Target, a bacterial DUF2023 domain-containing protein: MEVFVHHIYEYEKGIRNLVLHTTSDENMHLIIGKLNNRGIAYKIYEIGRGRINVFFGSPECVEVIERIGKRNLVDYTPEEDFMLGIMLGYDRRRQCERYLNLKNSFSKTA

Starting minibinder: DDEYDRLEARYEELKKKFMELFEKIASGEGSEEELDKLEAEMFEVFFQMLSVEKQIKEYIARNQ

Structure prediction before any mutation:
């Protein structure tokens, strides 16, 4: 919960437009309560093993997450992954490099 | 069939625009402000791509 509260602070200061917080589903009620009390848009996905992904931030960013509509990030296309990284505020150059690696990667047998 | 073809053509047009913007951003040429503007344009294009993709999925579901 300390990390979650810090993430809310970063969003409210304008440092981040979208936050992804992964936690136990036991925290779901408390998280929803805090986000609702602050009027912050969110989308929650259950990702198995008692874990949830909480996306929260600007309504526009949350709408993109809802339109992608995928529970698990592993199922994101390279384009979806790139746009997610941009929304999360990751470094632009690193996200471009990541995108190209995803498009050019081939399966390798170890 | 005409609706499906129209939707696919629109999706391909948007995908082309997305890739054009990506190439400009990946080049790293320009100021941070110019790159931010390109990023905003890419976000808008991506949003439209998701909308068209949803319409395609709805069309397929109606015609099964």
């Amino acid at each position: 919960m300390e990390v979650f509260v810090h993430h809310i602070y970063e969003y409210e200061k304008g440092i981040r437009n979208l936050v992804l917080h992964t936690t136990s589903d036991e925290n779901m009620h408390l998280i929803i309560g805090k986000l609702n009390n602050r009027g912050i848009a969110y989308k929650i996905y259950e990702i198995g093993r008692g874990r949830i992904n909480v996306f929260f931030g600007s309504p526009e960013c949350v709408e993109v997450i809802e339109r992608i509509g995928k529970r698990n990030l592993v199922d994101y296309t390279p384009e979806e992954d790139f746009m997610l990284g941009i929304m999360l505020g990751y470094d632009r150059r690193r996200q471009c490099e990541r995108y190209l690696n995803l498009k050019n990667s081939f399966s390798k047998t170890a | 069939d005409d609706e499906y073809d129209r939707l696919e053509a629109r999706y391909e047009e948007l995908k082309k625009k997305f890739m054009e913007l990506f190439e400009k951003i990946a080049s790293g040429e320009g100021s941070e402000e110019e790159l931010d503007k390109l990023e905003a344009e890419m976000f808008e294009v991506f949003f439209q791509m998701l909308s068209v993709e949803k319409q395609i999925k709805e069309y397929i579901a109606r015609n099964q």

All structures and outcomes described here were computed rather than measured, with each judgment of binding resting on a predicted interface.

## Candidate 1: F46A

Replacing the binder's F46 with alanine was predicted to weaken binding greatly. In the starting design, this ring on the second helix lay against the target's V64, I68, E79, E80 and M83. The alanine variant could not be placed reliably on the target, probably because a methyl group left most of that surface uncovered. The starting design remained the reference, the best design so far.

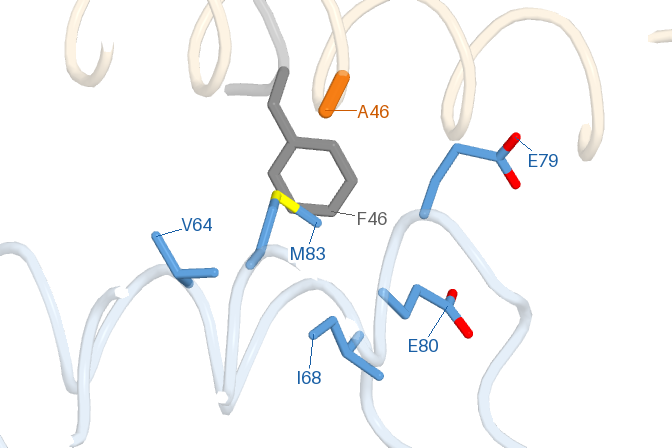
F46A, with the old side chain in gray, the new one in orange and target residues V64, I68, E79, E80 and M83 in blue. These views use one predicted model apiece and draw its polar contacts as dashes; a bond that most other predictions lack is treated as absent in the text.

## Candidate 2: I25M and F43M

Together, I25M and F43M were expected to enhance affinity. On the binder's first helix, I25 had touched only the target's R92, whereas M25 also reached F82 and C96. On the second, M43 kept the phenylalanine's contacts with target V64, M83 and M87. Flexible methionines may have fitted these largely nonpolar surfaces better, although this comparison could not separate their contributions. Both were carried into the new reference.

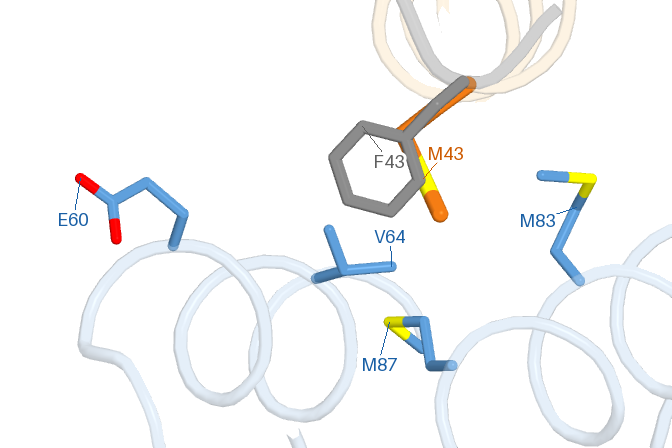
F43M with target residues E60, V64, M83 and M87.

## Candidate 3: M42I

Predicted affinity decreased with M42I. The methionine, on the binder's second helix, had touched the target's F82 and M83. Isoleucine retained only M83, and the neighboring binder residue M43 lost contact with target V64. A shorter side chain, branched near the backbone, apparently could not reach as far. M42 was kept.

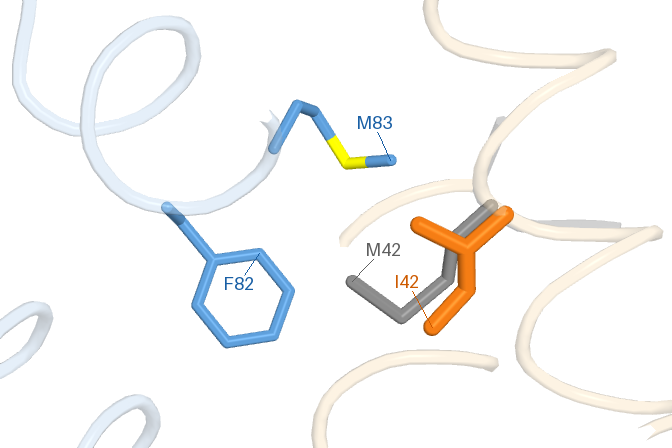
M42I beside the target's F82 and M83.

## Candidate 4: A26V and E32Y

The pairing of A26V with E32Y was predicted to be strongly deleterious. Valine touched the target's C96, as alanine had, but tyrosine gave up the salt bridge from binder E32 to target R92 and found no stable partner. The lost charge pair was a plausible cause, though crowding by the larger valine could also have contributed. Neither replacement was retained.

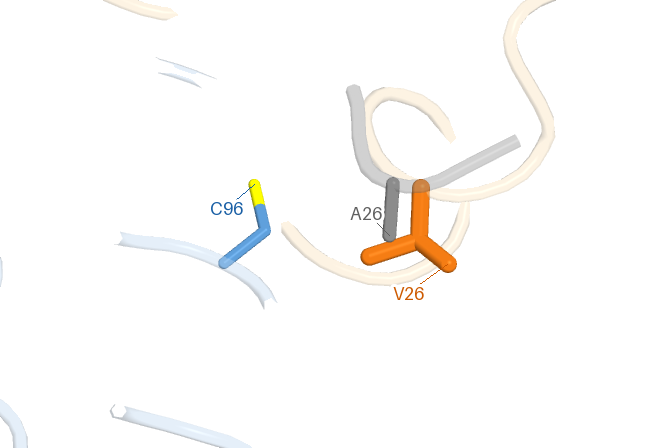
A26V next to target residue C96.

## Candidate 5: E32I and F46Y

Combining E32I and F46Y was expected to reduce affinity sharply. Isoleucine, being uncharged, could not maintain the salt bridge to the target's R92. Y46 formed hydrogen bonds with target T77 and E80 and still touched E79 and M83, but no longer met V64 or I68.

Elsewhere, binder E44 gained a salt bridge to target R67 and binder F47 reached I68, while binder F18 lost the target's M83 and Y99. The new polar contacts seemed not to repay these losses, but the cost could not be assigned to either replacement. The reference stood.

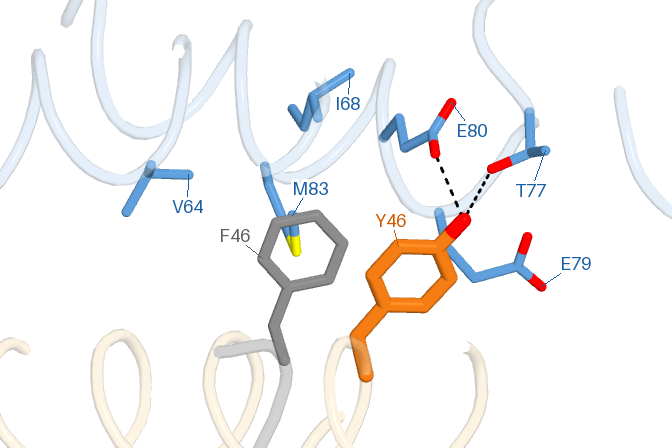
F46Y among target residues V64, I68, T77, E79, E80 and M83.

## Candidate 6: M42W and E53R

M42W with E53R was predicted to impair binding severely. In the reference, binder M42 touched the target's F82 and M83, and binder E53 sat near the like-charged E80. Arginine could in principle have turned that repulsion into attraction, while tryptophan may have been too bulky for its site. The modelled complex was too uncertain to confirm either idea, and both replacements were dropped.

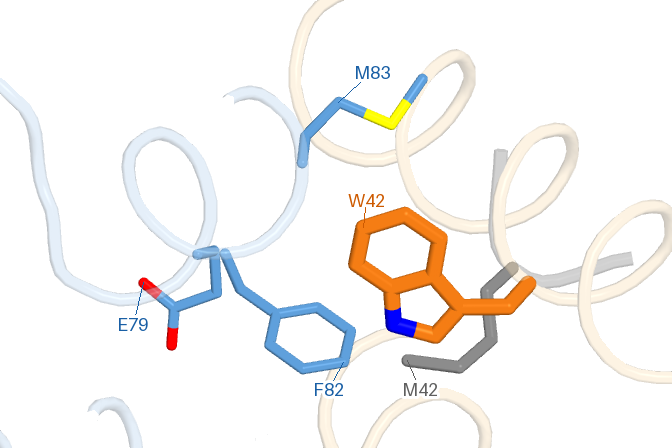
M42W with the target's E79, F82 and M83.

## Candidate 7: F22Y

The replacement F22Y caused a large fall in predicted affinity. From the binder's first helix, F22 had nestled among the target's F82, C96, Y99 and L100. Tyrosine made a hydrogen bond to the backbone of C96 and stayed against Y99, but lost F82 and L100. Satisfying the added hydroxyl probably drew the ring away from its hydrophobic partners, a reminder that a new hydrogen bond need not be a net gain. F22 stayed.

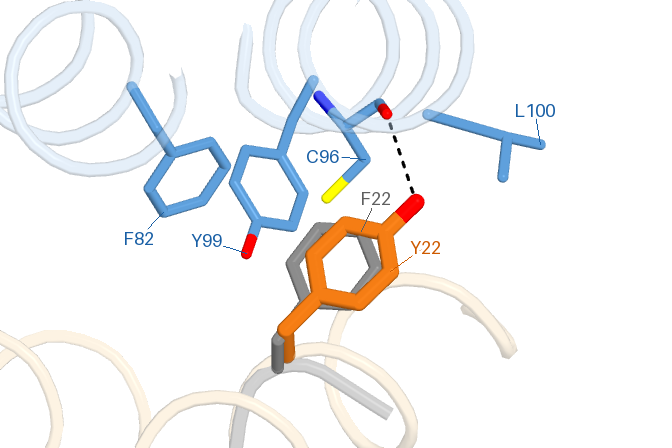
F22Y among target residues F82, C96, Y99 and L100.

## Candidate 8: F22R and F46Y

Introducing F22R and F46Y together was predicted to weaken binding greatly. No dependable binding arrangement emerged, so the new contacts were unknown. Arginine brought a charge to the position facing the target's F82 and L100, and tyrosine brought a hydroxyl to the one facing V64 and I68. Either could have disturbed the hydrophobic packing, and the reference kept both phenylalanines.

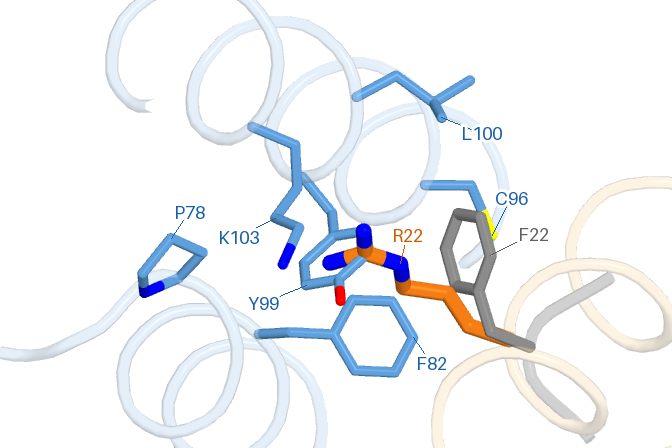
F22R, with the variant laid onto the reference's pose, beside target residues P78, F82, C96, Y99, L100 and K103.

## Candidate 9: M25F

M25F was predicted to be neutral. Phenylalanine preserved the methionine's contacts with the target's F82, R92 and C96 and added I86, while binder L35 lost its contact with R92. The position evidently had room for a ring, but the extra contact brought no clear advantage. M25 remained in the reference.

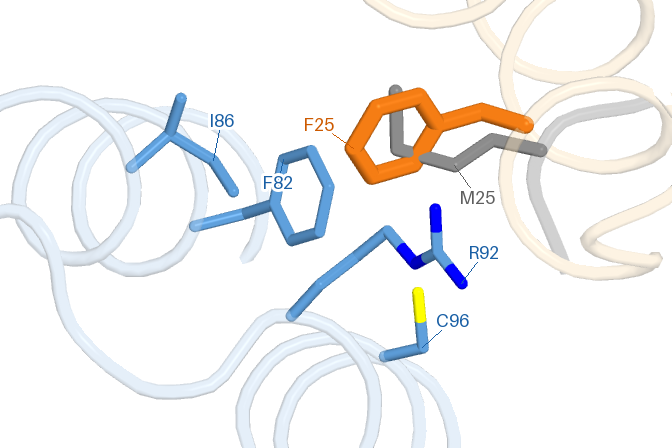
M25F with the target's F82, I86, R92 and C96.

## Candidate 10: D36Y and F46H

Predicted affinity decreased steeply when D36Y was combined with F46H. Both lay on the binder's second helix. The first removed an aspartate that had formed a salt bridge with the target's R92, and the second put a smaller, more polar ring where phenylalanine had covered V64, I68 and M83. Either might explain why the variant could not be positioned with confidence. Neither was carried forward.

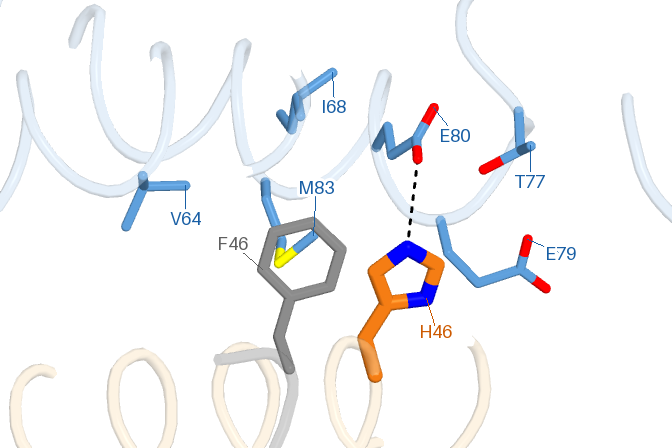
F46H among target residues V64, I68, T77, E79, E80 and M83.

## Candidate 11: M19E

The replacement M19E was predicted to strengthen binding. Methionine, on the binder's first helix, had rested against the target's Y99. Glutamate instead formed a salt bridge with target K103, although it also lay near the negatively charged E79. Binder M42 lost contact with target M83, and binder M43 with V64. The new charge pair apparently outweighed these costs, and this candidate became the reference.

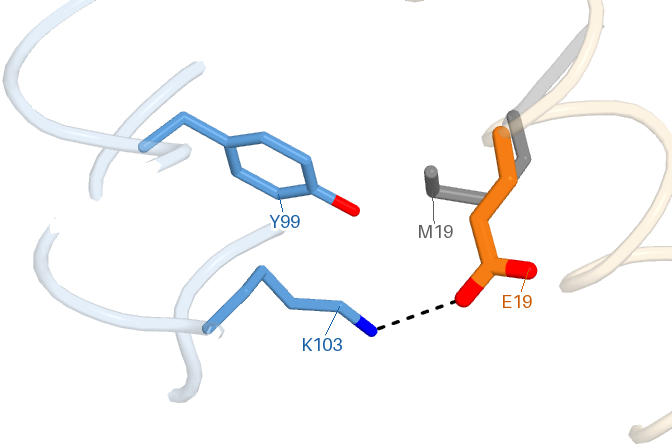
M19E beside the target's Y99 and K103.

## Candidate 12: F46V

F46V was expected to reduce affinity. Valine touched only the target's E79, giving up V64, I68, E80 and M83. Around it, binder F18, M42 and M43 gained contacts with target F82, M83 and V64, respectively, while binder M25 lost C96. Taken with the alanine result, this suggested that the site needed a large side chain as well as a nonpolar one. F46 was retained.

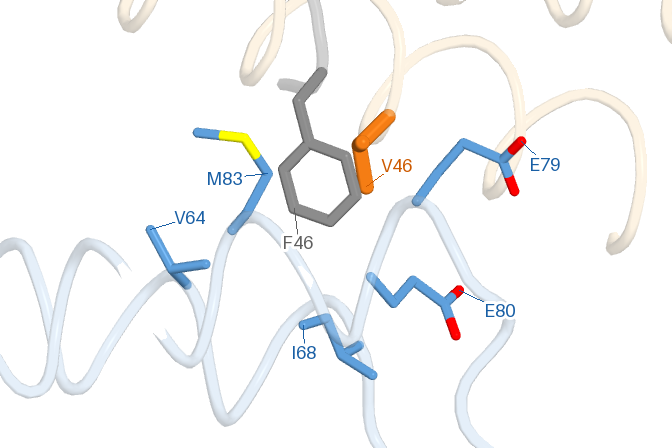
F46V with target residues V64, I68, E79, E80 and M83.

## Candidate 13: M25I

Restoring the original isoleucine through M25I left predicted affinity essentially unchanged. In this reference, M25 touched the target's R92 and C96. Isoleucine kept only R92, while binder M42 regained target M83. Position 25 thus appeared tolerant of different hydrophobic shapes. The result hinted that F43M had supplied the gain in candidate 2, although the binder had since acquired E19. M25 was kept.

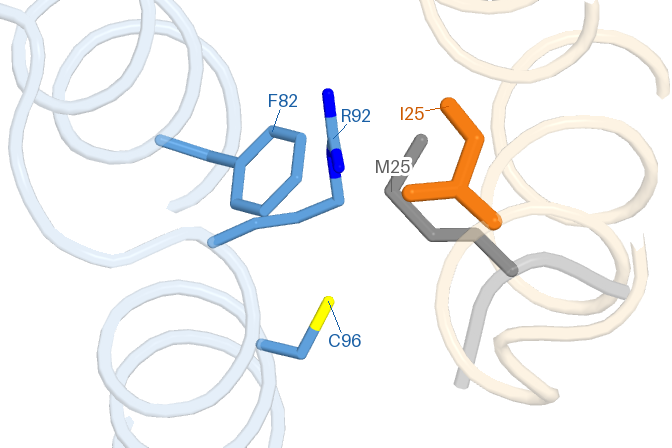
M25I beside the target's F82, R92 and C96.

## Candidate 14: F18R and D36Q

F18R together with D36Q was predicted to be highly deleterious. On the binder's first helix, F18 had lain against the target's E79, M83 and Y99, and on the second, D36 had paired with R92. The replacements put a charge on a partly hydrophobic surface and removed one from a salt bridge. With no trustworthy model of the complex, their effects could not be distinguished, and the reference was unchanged.

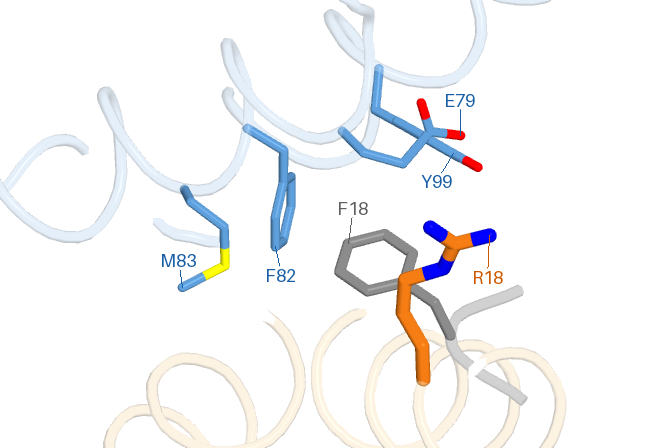
F18R with target residues E79, F82, M83 and Y99.

## Candidate 15: F47M

Predicted affinity increased with F47M. Methionine touched the target's V64 and R67, just as phenylalanine had, so its own contacts did not explain the gain. However, M43, one turn away on the binder's second helix, recovered its contact with V64. The slimmer side chain may have let its neighbor settle more closely. M47 entered the reference.

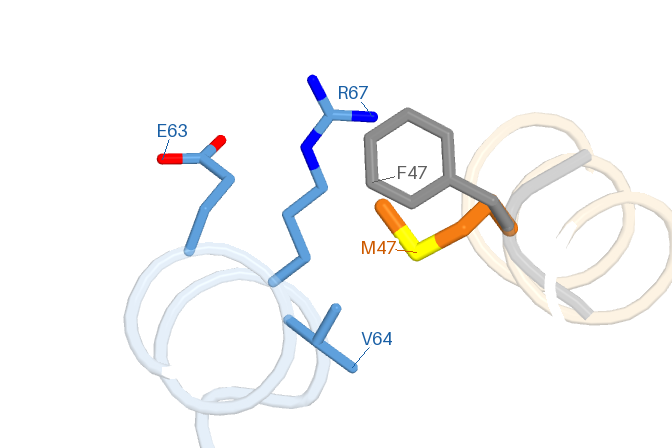
F47M beside the target's E63, V64 and R67.

## Candidate 16: F22I

F22I was expected to have little effect on affinity. Isoleucine kept the contacts with the target's F82, Y99 and L100 but lost C96, while binder F18 gained target F82 and binder E19 gained Y99. Unlike tyrosine, isoleucine preserved the contacts with F82 and L100, suggesting that nonpolar character mattered more here than an aromatic ring. With no clear gain, F22 stayed.

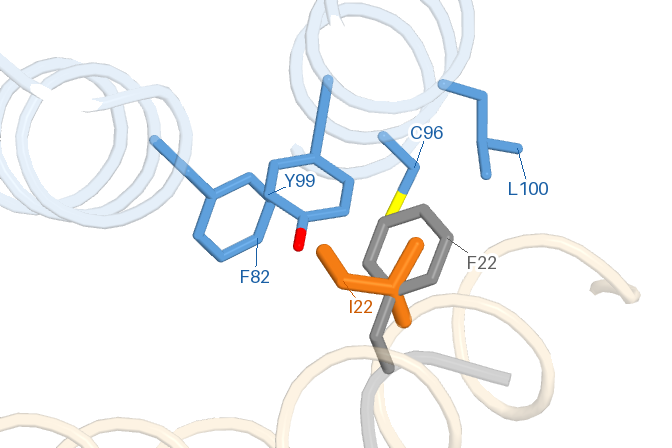
F22I among target residues F82, C96, Y99 and L100.

## What the predictions favored

The best design was candidate 15, which carried M19E, I25M, F43M and F47M and was predicted to bind much more strongly than the starting design.

Final sequence: DDEYDRLEARYEELKKKFEELFEKMASGEGSEEELDKLEAEMMEVFMQMLSVEKQIKEYIARNQ

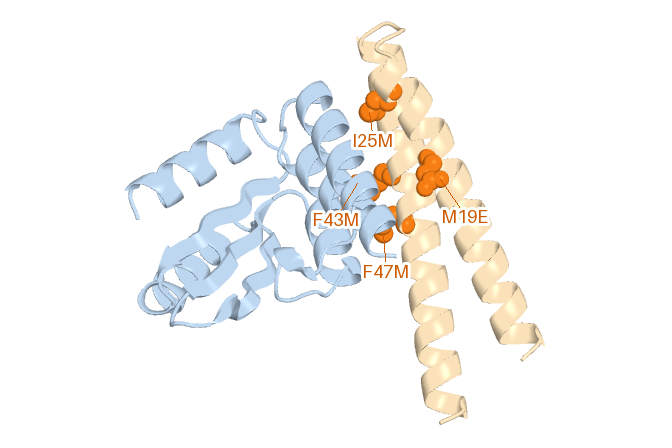
The final complex, with the target in pale blue, the binder in pale orange and side chains that differ from the start as orange spheres.

The predictions favored a hydrophobic face spanning both binder helices. Position 46 did best with phenylalanine across the target's V64, I68 and M83. Position 22 called for a nonpolar side chain, phenylalanine or isoleucine, against target F82, Y99 and L100. Methionine was preferred to isoleucine at binder position 42, to phenylalanine at 47 and, less certainly, to phenylalanine at 43. Position 25 accepted methionine, isoleucine or phenylalanine.

Around this face, the predictions favored acidic binder residues opposite the target's positive charges: E19 against K103, and E32, D36 and E39 around R92. Only the benefit of E19 was isolated, since E32 and D36 were replaced alongside other residues and E39 was never varied.

The clearest changes to avoid were a small side chain at binder position 46, a tyrosine hydroxyl at 22 and isoleucine at 42. Polar rings at 46, arginine at 18 or 22, tryptophan at 42 and removal of the acids facing target R92 were also disfavored, but only as parts of paired replacements.